Designing a minibinder for the Rhodobacterales pilus assembly protein PilP

Target, PilP: MTQMNAGGTTPPNVASKATTRVPMSKNRPMVIGIFGPENDLTALVRLPGGKTTKVQRGERLTGKQVVRIDSEGLVLARGGREERLALP

Starting binder: GALSSAVKDKDGNEYVLVIPKSKNPYEEWKELIKAIVEAAYEKGHVIKILFEIFKTLIKNLIKNYKEYKDLGVSKKELKEMLKIIEELEKKQ

Structure prediction before any mutation:
């Protein structure tokens, strides 16, 4: 009766520990929190170098404009191109 | 993934808090709570409702501790976190 050990997924702790290398997030902004009224959210962002800053829709982050904040992250735009910063 | 909590104020406005899951949530969440309180102060958000959202999130984790054992935080640490949030609330 070995079928019970044929799980197709790695336990979360094992996957986390198997990837013990430090992420390169130091070179990119990272969303570390989102809060506020649902129609006027604020994102808390950790910049490269460790400084924490807050942004709202319409403000700039790393030379790009914050065009949207939702419960999954934020969207930055520059020159007609969009990129998404998600919560890790 | 992320953890989220929401509450409504008496006027029906919904407030949201979303934070990342962490391998070391006790220390990381202490710093995050302080940073969120500081940022909310600058924006003029109703800080009391943010403390309520945080407390609600932590109380739910304590209540359902068995489902969240993979967070790597003990029930004792969650209760200590709740006390820290309450202390920060009193300073406001």
């Amino acid at each position: 009766m070995t079928q019970m050990n044929a799980g197709g997924t790695t336990p979360p702790n094992v996957a986390s520990k198997a990837t013990t290398r430090v992420p390169m997030s130091k070179n990119r902004p990272m969303v570390i929190g989102i809060f506020g009224p649902e129609n006027d959210l604020t994102a808390l962002v950790r910049l490269p170098g460790g400084k924490t800053t807050k942004v709202q829709r319409g403000e700039r982050l790393t030379g790009k404009q914050v065009v949207r904040i939702d419960s999954e992250g934020l969207v930055l735009a520059r020159g007609g191109r969009e990129e998404r910063l998600a919560l890790p | 993934g992320a953890l989220s909590s929401a509450v409504k104020d008496k006027d029906g406005n919904e407030y949201v808090l979303v934070i990342p899951k962490s391998k070391n949530p006790y220390e990381e969440w202490k710093e995050l709570i302080k940073a969120i309180v500081e940022a909310a102060y600058e924006k003029g958000h109703v800080i009391k409702i943010l403390f309520e959202i945080f407390k609600t999130l932590i109380k739910n984790l304590i209540k359902n501790y068995k489902e969240y054992k993979d967070l790597g935080v003990s029930k004792k640490e969650l209760k200590e976190m709740l006390k820290i949030i309450e202390e920060l609330e009193k300073k406001q």

All structures and binding effects here are computed predictions, and experiments might show something different.

1. Q: Is the binder predicted to bind the target better with Leu17Ser? A: No, far worse. Leu17, on the binder's second strand, only grazes target Ile34 and Phe35, yet with serine no reliable complex emerges. The leucine may matter more for supporting the binder's fold than for touching PilP.

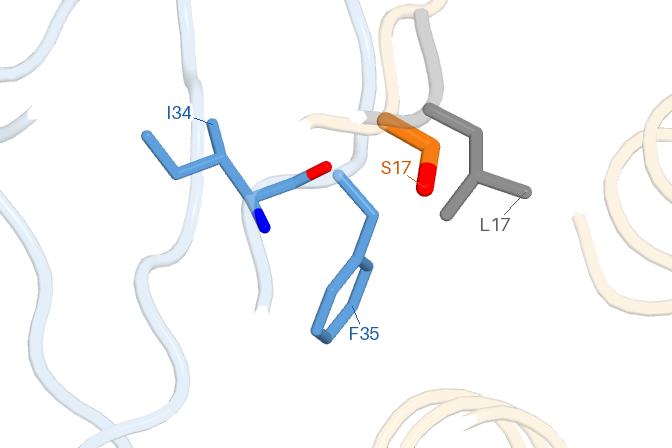
Leu17Ser laid onto the earlier pose, with the old side chain gray, the new one orange, and target Ile34 and Phe35 blue. Dashes in these pictures mark polar contacts in a single prediction; the description keeps to bonds found in a majority of the models.

2. Q: Compared with the running best, does the Tyr15Lys version have improved predicted binding? A: No, it declines sharply. Tyr15, on the same strand, rests against target Gly36 and Pro37, while the lysine design cannot be placed with confidence. A flat ring probably covers this loop better than a flexible, charged chain.

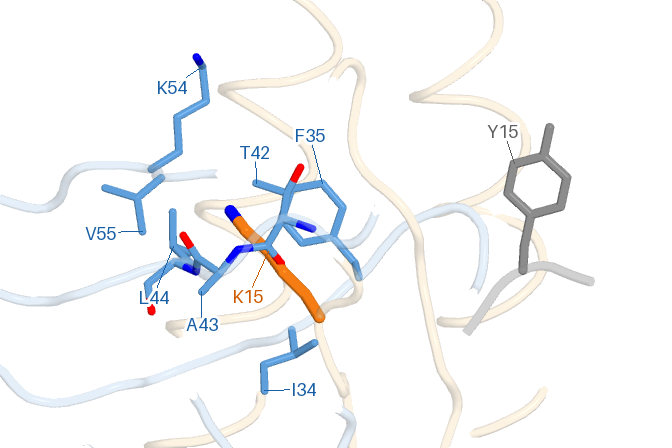
Tyr15Lys laid onto the earlier pose, with target residues including Phe35, Leu44 and Lys54.

3. Q: Does Leu32Glu raise modelled binding? A: It doesn't; it lowers it greatly. Leu32, in the binder's first helix, brushes target Ile32 and Leu44. Glutamate lies against target Ile32 and the binder shifts, suggesting that this greasy patch takes a charge poorly.

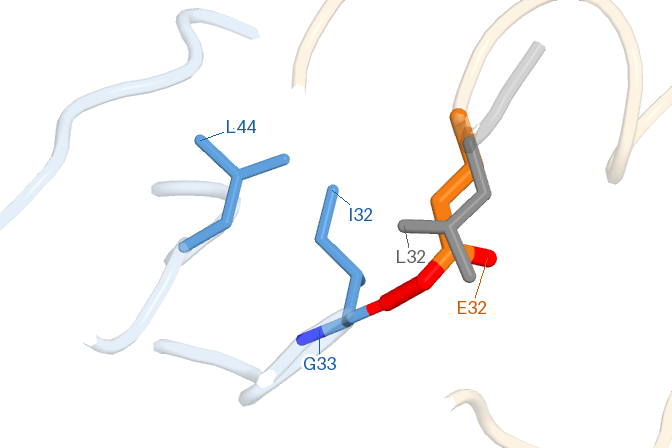
Leu32Glu with target Ile32, Gly33 and Leu44.

4. Q: What is the expected affinity change for Leu17Phe/Ala35Asp/Ala39Gln? A: A large decrease. In the binder's first helix, Ala35 sits against target Leu44, and Ala39 against target Phe35 and Lys54. The new design finds no dependable placement. Larger polar groups may fit badly there, but the replacement at 17 could equally be responsible.

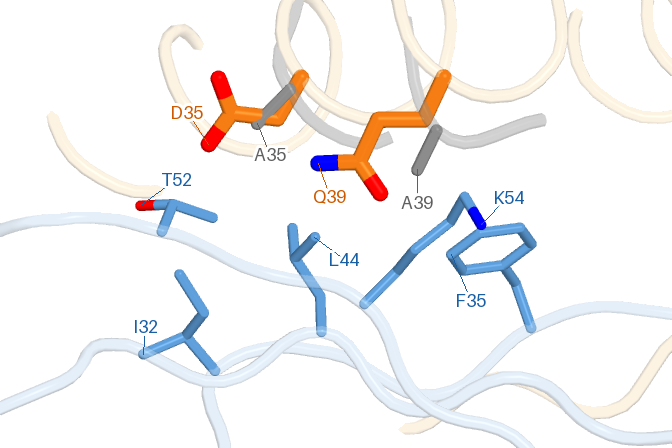
Ala35Asp and Ala39Gln laid onto the earlier pose, with target Phe35, Leu44 and Lys54.

5. Q: Is binding predicted to be better with Val16Ala/Lys23Met/Ala35Glu? A: No, about the same. Binder position 16 keeps its backbone hydrogen bond to target Gly36 but loses contact with target Glu38. The binder's loop gains a contact from Met23 to target Ile32, while its Glu35 only skims target Leu44, where alanine was snug. Gains and losses may cancel.

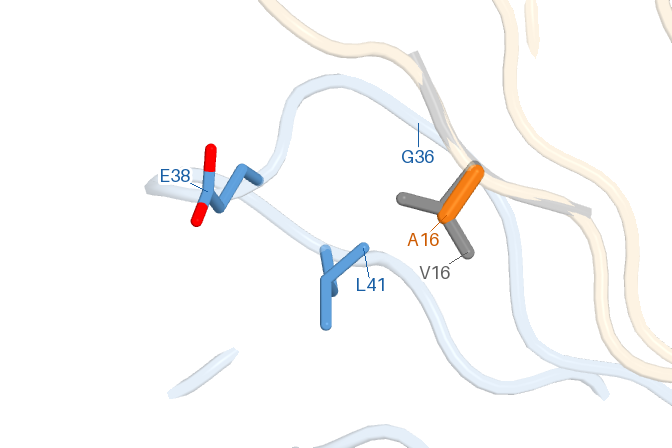
Val16Ala with target Gly36, Glu38 and Leu41.

6. Q: Does Glu14Ala/Val16Ile improve computed binding over the running best? A: No, it falls steeply. Binder Glu14 and Val16 form backbone hydrogen bonds with target Glu38 and Gly36, respectively, and both lean on Glu38. After the replacements the binding arrangement is uncertain, and the contacts do not reveal which one is to blame.

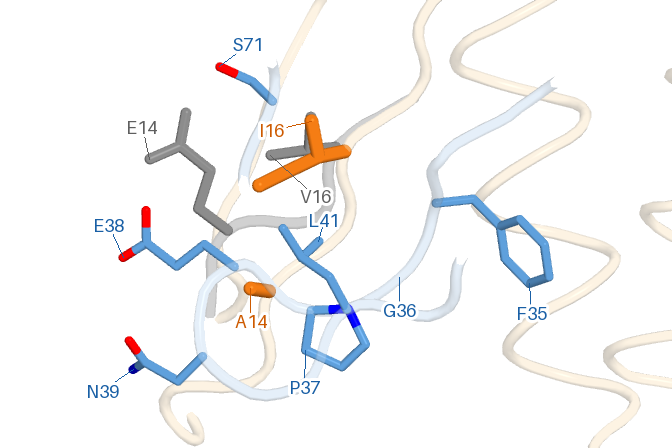
Glu14Ala/Val16Ile laid onto the earlier pose, with target Gly36, Pro37 and Glu38.

7. Q: Does Leu17Lys raise predicted binding? A: It doesn't; it lowers it severely. Leucine's light touch on target Ile34 and Phe35 gives way to a poorly defined complex. A charge seems unwelcome at this nonpolar position.

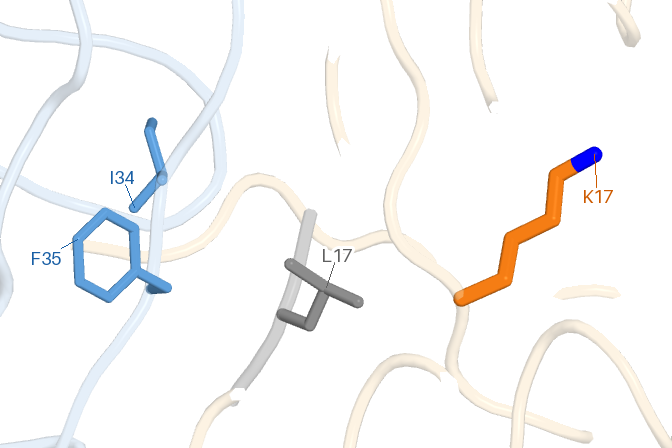
Leu17Lys laid onto the earlier pose, with target Ile34 and Phe35.

8. Q: What affinity change is expected for Leu17Gln/Ile19Trp? A: A large drop. On the binder's strand, Leu17 makes only marginal contact with PilP and Ile19 none that persists, yet the new design has no trustworthy pose. Lost target contacts hardly explain this.

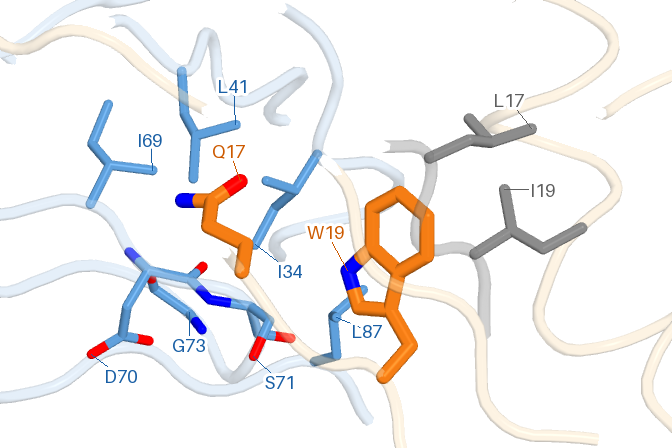
Leu17Gln/Ile19Trp laid onto the earlier pose, with target Ile34, Ser71 and Leu87.

9. Q: Does the modelled binder bind better with Leu17Gln alone? A: No, much worse. Again the faint contact with target Ile34 and Phe35 gives way to an uncertain placement, so glutamine does harm without the tryptophan. With serine and lysine also faring badly, binder position 17 appears to need a hydrophobic side chain.

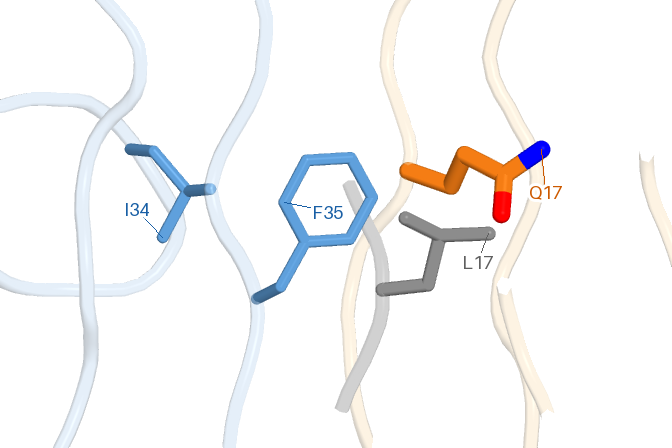
Leu17Gln with target Ile34 and Phe35.

10. Q: Against the running best, still the starting design, does Glu14Pro/Tyr41Lys improve predicted binding? A: Yes, it improves, and this becomes the running best. Proline keeps the backbone hydrogen bond and packing with target Glu38 while removing a negative charge beside it. Binder loop position 41 has no lasting target contact before or after. Target Lys54 trades a salt bridge with binder Glu42 for a hydrogen bond to the backbone of binder Ala39. Reduced repulsion may contribute, but neither replacement is tested alone.

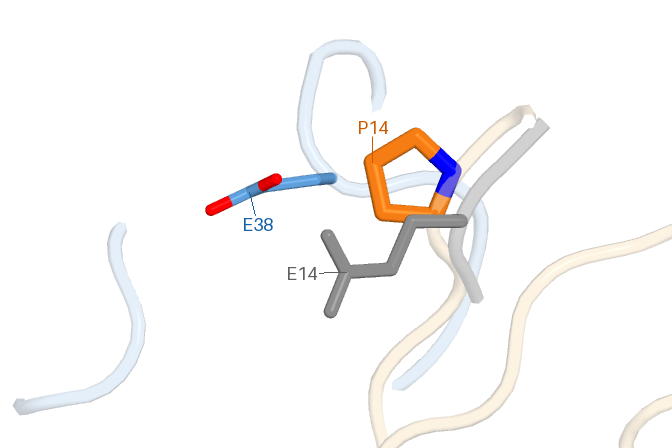
Glu14Pro with target Glu38.

11. Q: Does Pro14Tyr raise computed binding? A: It doesn't; it lowers it greatly. Where proline paired with target Glu38, tyrosine bonds backbone to backbone with target Gly36 and lies against target Ser71, in a different pose. The bulky ring may favor another alignment of the strand, so simply lacking a negative charge is not enough.

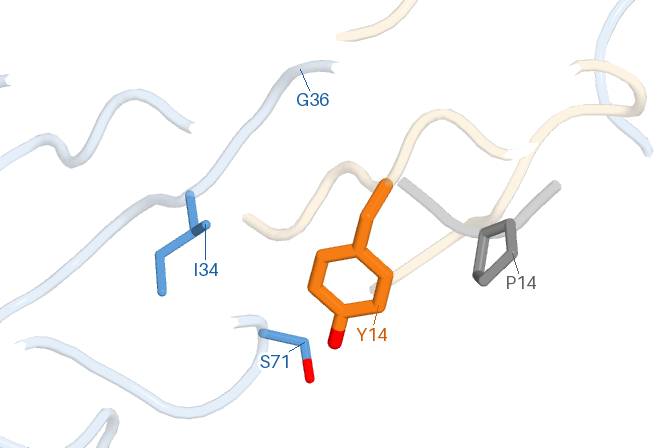
Pro14Tyr with target Ile34, Gly36 and Ser71, the old binder laid onto the new pose.

12. Q: What is the expected affinity change for Pro14Tyr/Ile36Phe? A: A large decrease. The binder again sits differently, its position 14 switching backbone partners from target Glu38 to Gly36. In its first helix, position 36 extends its contact from target Phe35 to Gly33 and Leu44 as well, without rescuing the tyrosine design.

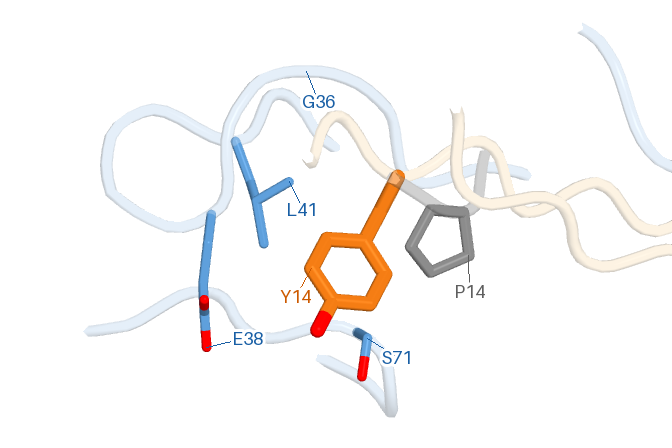
Pro14Tyr with target Gly36, Glu38, Leu41 and Ser71, the old binder laid onto the new pose.

13. Q: Is binding predicted to be better with Ile19Val/Leu32Phe? A: No, worse. Binder position 19 loses its glancing contact with target Leu87, and position 32 moves from target Ile32 onto Gly33, Ile34, Phe35 and Leu44. The binder shifts: its Ala35 meets target Leu44, and its Ala39 loses the hydrogen bond to target Lys54. Either replacement could carry the cost.

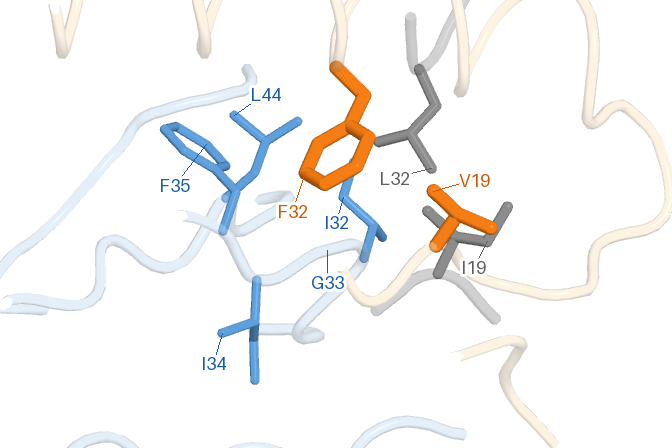
Ile19Val/Leu32Phe with target Ile32, Ile34, Phe35 and Leu44.

14. Q: Does the Pro14Lys version improve on the running best in modelled binding? A: Yes, it improves, and the replacement is kept. Lysine retains the backbone bond and packing with target Glu38. Its positive charge plausibly suits that acidic neighbor, though no salt bridge appears between them. Elsewhere, binder Glu28 gains contact with target Ile32 and a salt bridge to target Arg46, while binder Ala39 loses its bond to target Lys54.

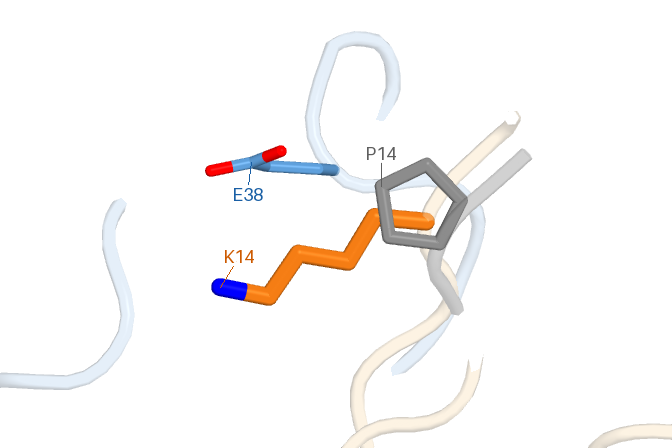
Pro14Lys with target Glu38.

15. Q: Does Leu17Phe/Lys43Arg raise predicted binding? A: It doesn't; it lowers it sharply. In a binder loop, Arg43 keeps lysine's salt bridge to target Asp40 and adds hydrogen bonds to target Asp40 and Thr42. Binder Phe17, like leucine, scarcely reaches target Ile34 and Phe35, but the pose shifts and binder Val18 loses its packing against that isoleucine. The ring may crowd the binder's strand, though this pair cannot establish it.

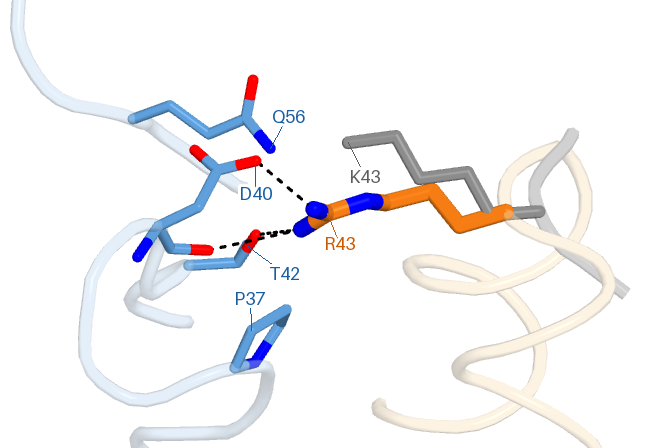
Lys43Arg with target Asp40 and Thr42, the old binder laid onto the new pose.

16. Q: What affinity change is expected for Lys21Leu/Glu31Leu/Ile49Leu? A: An increase, and all three are carried forward. Binder loop position 21 loses a slight touch on target Pro88, and position 49, in the second helix, still has no steady contact. Binder position 31 now grazes target Ile32 and Arg46 as well as Leu44 and Thr52. Binder Gly1 and Ala2 take over from Pro20 at target Pro88 and Leu87, adding a backbone hydrogen bond. The benefit may be indirect, and no single replacement can be credited.

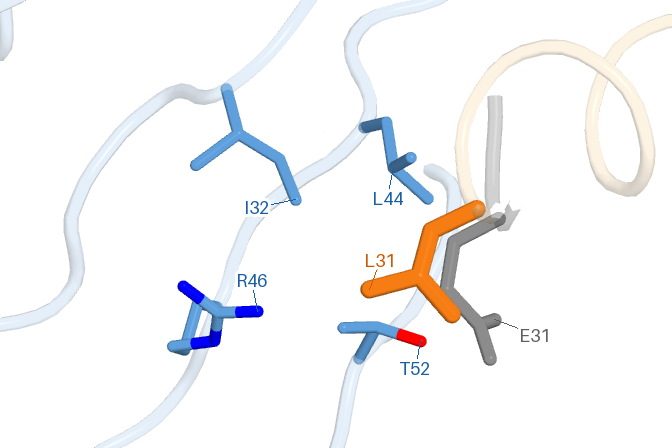
Glu31Leu with target Ile32, Leu44, Arg46 and Thr52.

17. Q: Is the binder predicted to bind better with Leu17Val/Glu28Asn/Leu32Phe? A: No, about the same, so the running best stands. Binder Val17 brushes target Ile34 and Phe35 as leucine did. Binder Asn28 stays against target Ile32 but exchanges the salt bridge to target Arg46 for a hydrogen bond, while binder Phe32 adds contact with target Ile34. These effects may offset one another.

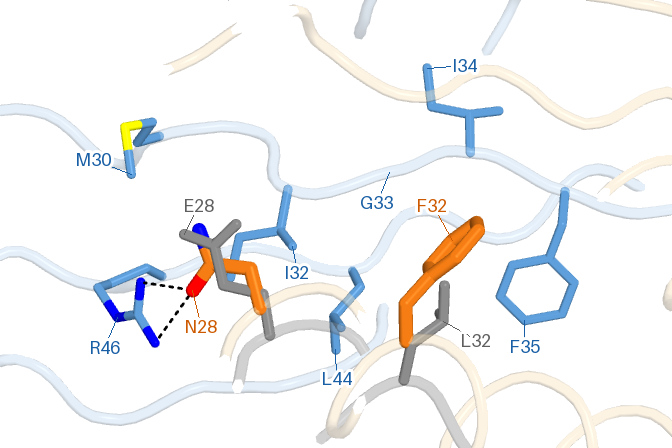
Glu28Asn and Leu32Phe with target Ile32, Ile34, Phe35, Leu44 and Arg46.

The best design overall is design 16, which carries Glu14Lys/Lys21Leu/Glu31Leu/Tyr41Lys/Ile49Leu and is predicted to bind far better than the start, with a confidently modelled interface: GALSSAVKDKDGNKYVLVIPLSKNPYEEWKLLIKAIVEAAKEKGHVIKLLFEIFKTLIKNLIKNYKEYKDLGVSKKELKEMLKIIEELEKKQ

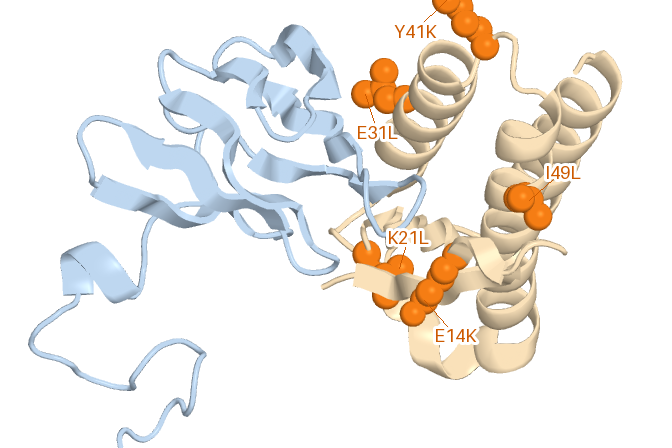
The final complex, with the target pale blue, the binder pale orange and side chains that differ from the start as orange spheres.

For PilP, the predictions favor a binder strand whose positions 14, 16 and 18 pair with the backbone of target Glu38, Gly36 and Ile34. Lysine does best among the residues tried at 14. The favored strand also has tyrosine at 15 over target Gly36 and Pro37, valines at 16 and 18, and a moderately sized hydrophobic residue at 17.

Alongside it, they favor a helix with a nonpolar face, in which binder Leu32, Ala35, Ile36 and Ala39, joined by Leu50 from the next helix, cover the patch around target Phe35 and Leu44. At its rim, binder Glu28 and Glu38 form salt bridges with target Arg46 and Lys54. On the binder, the predictions argue against polar residues at 17, lysine at 15, glutamate at 32 and tyrosine at 14. Phenylalanine at 17 is also suspect, though it appears only in combinations.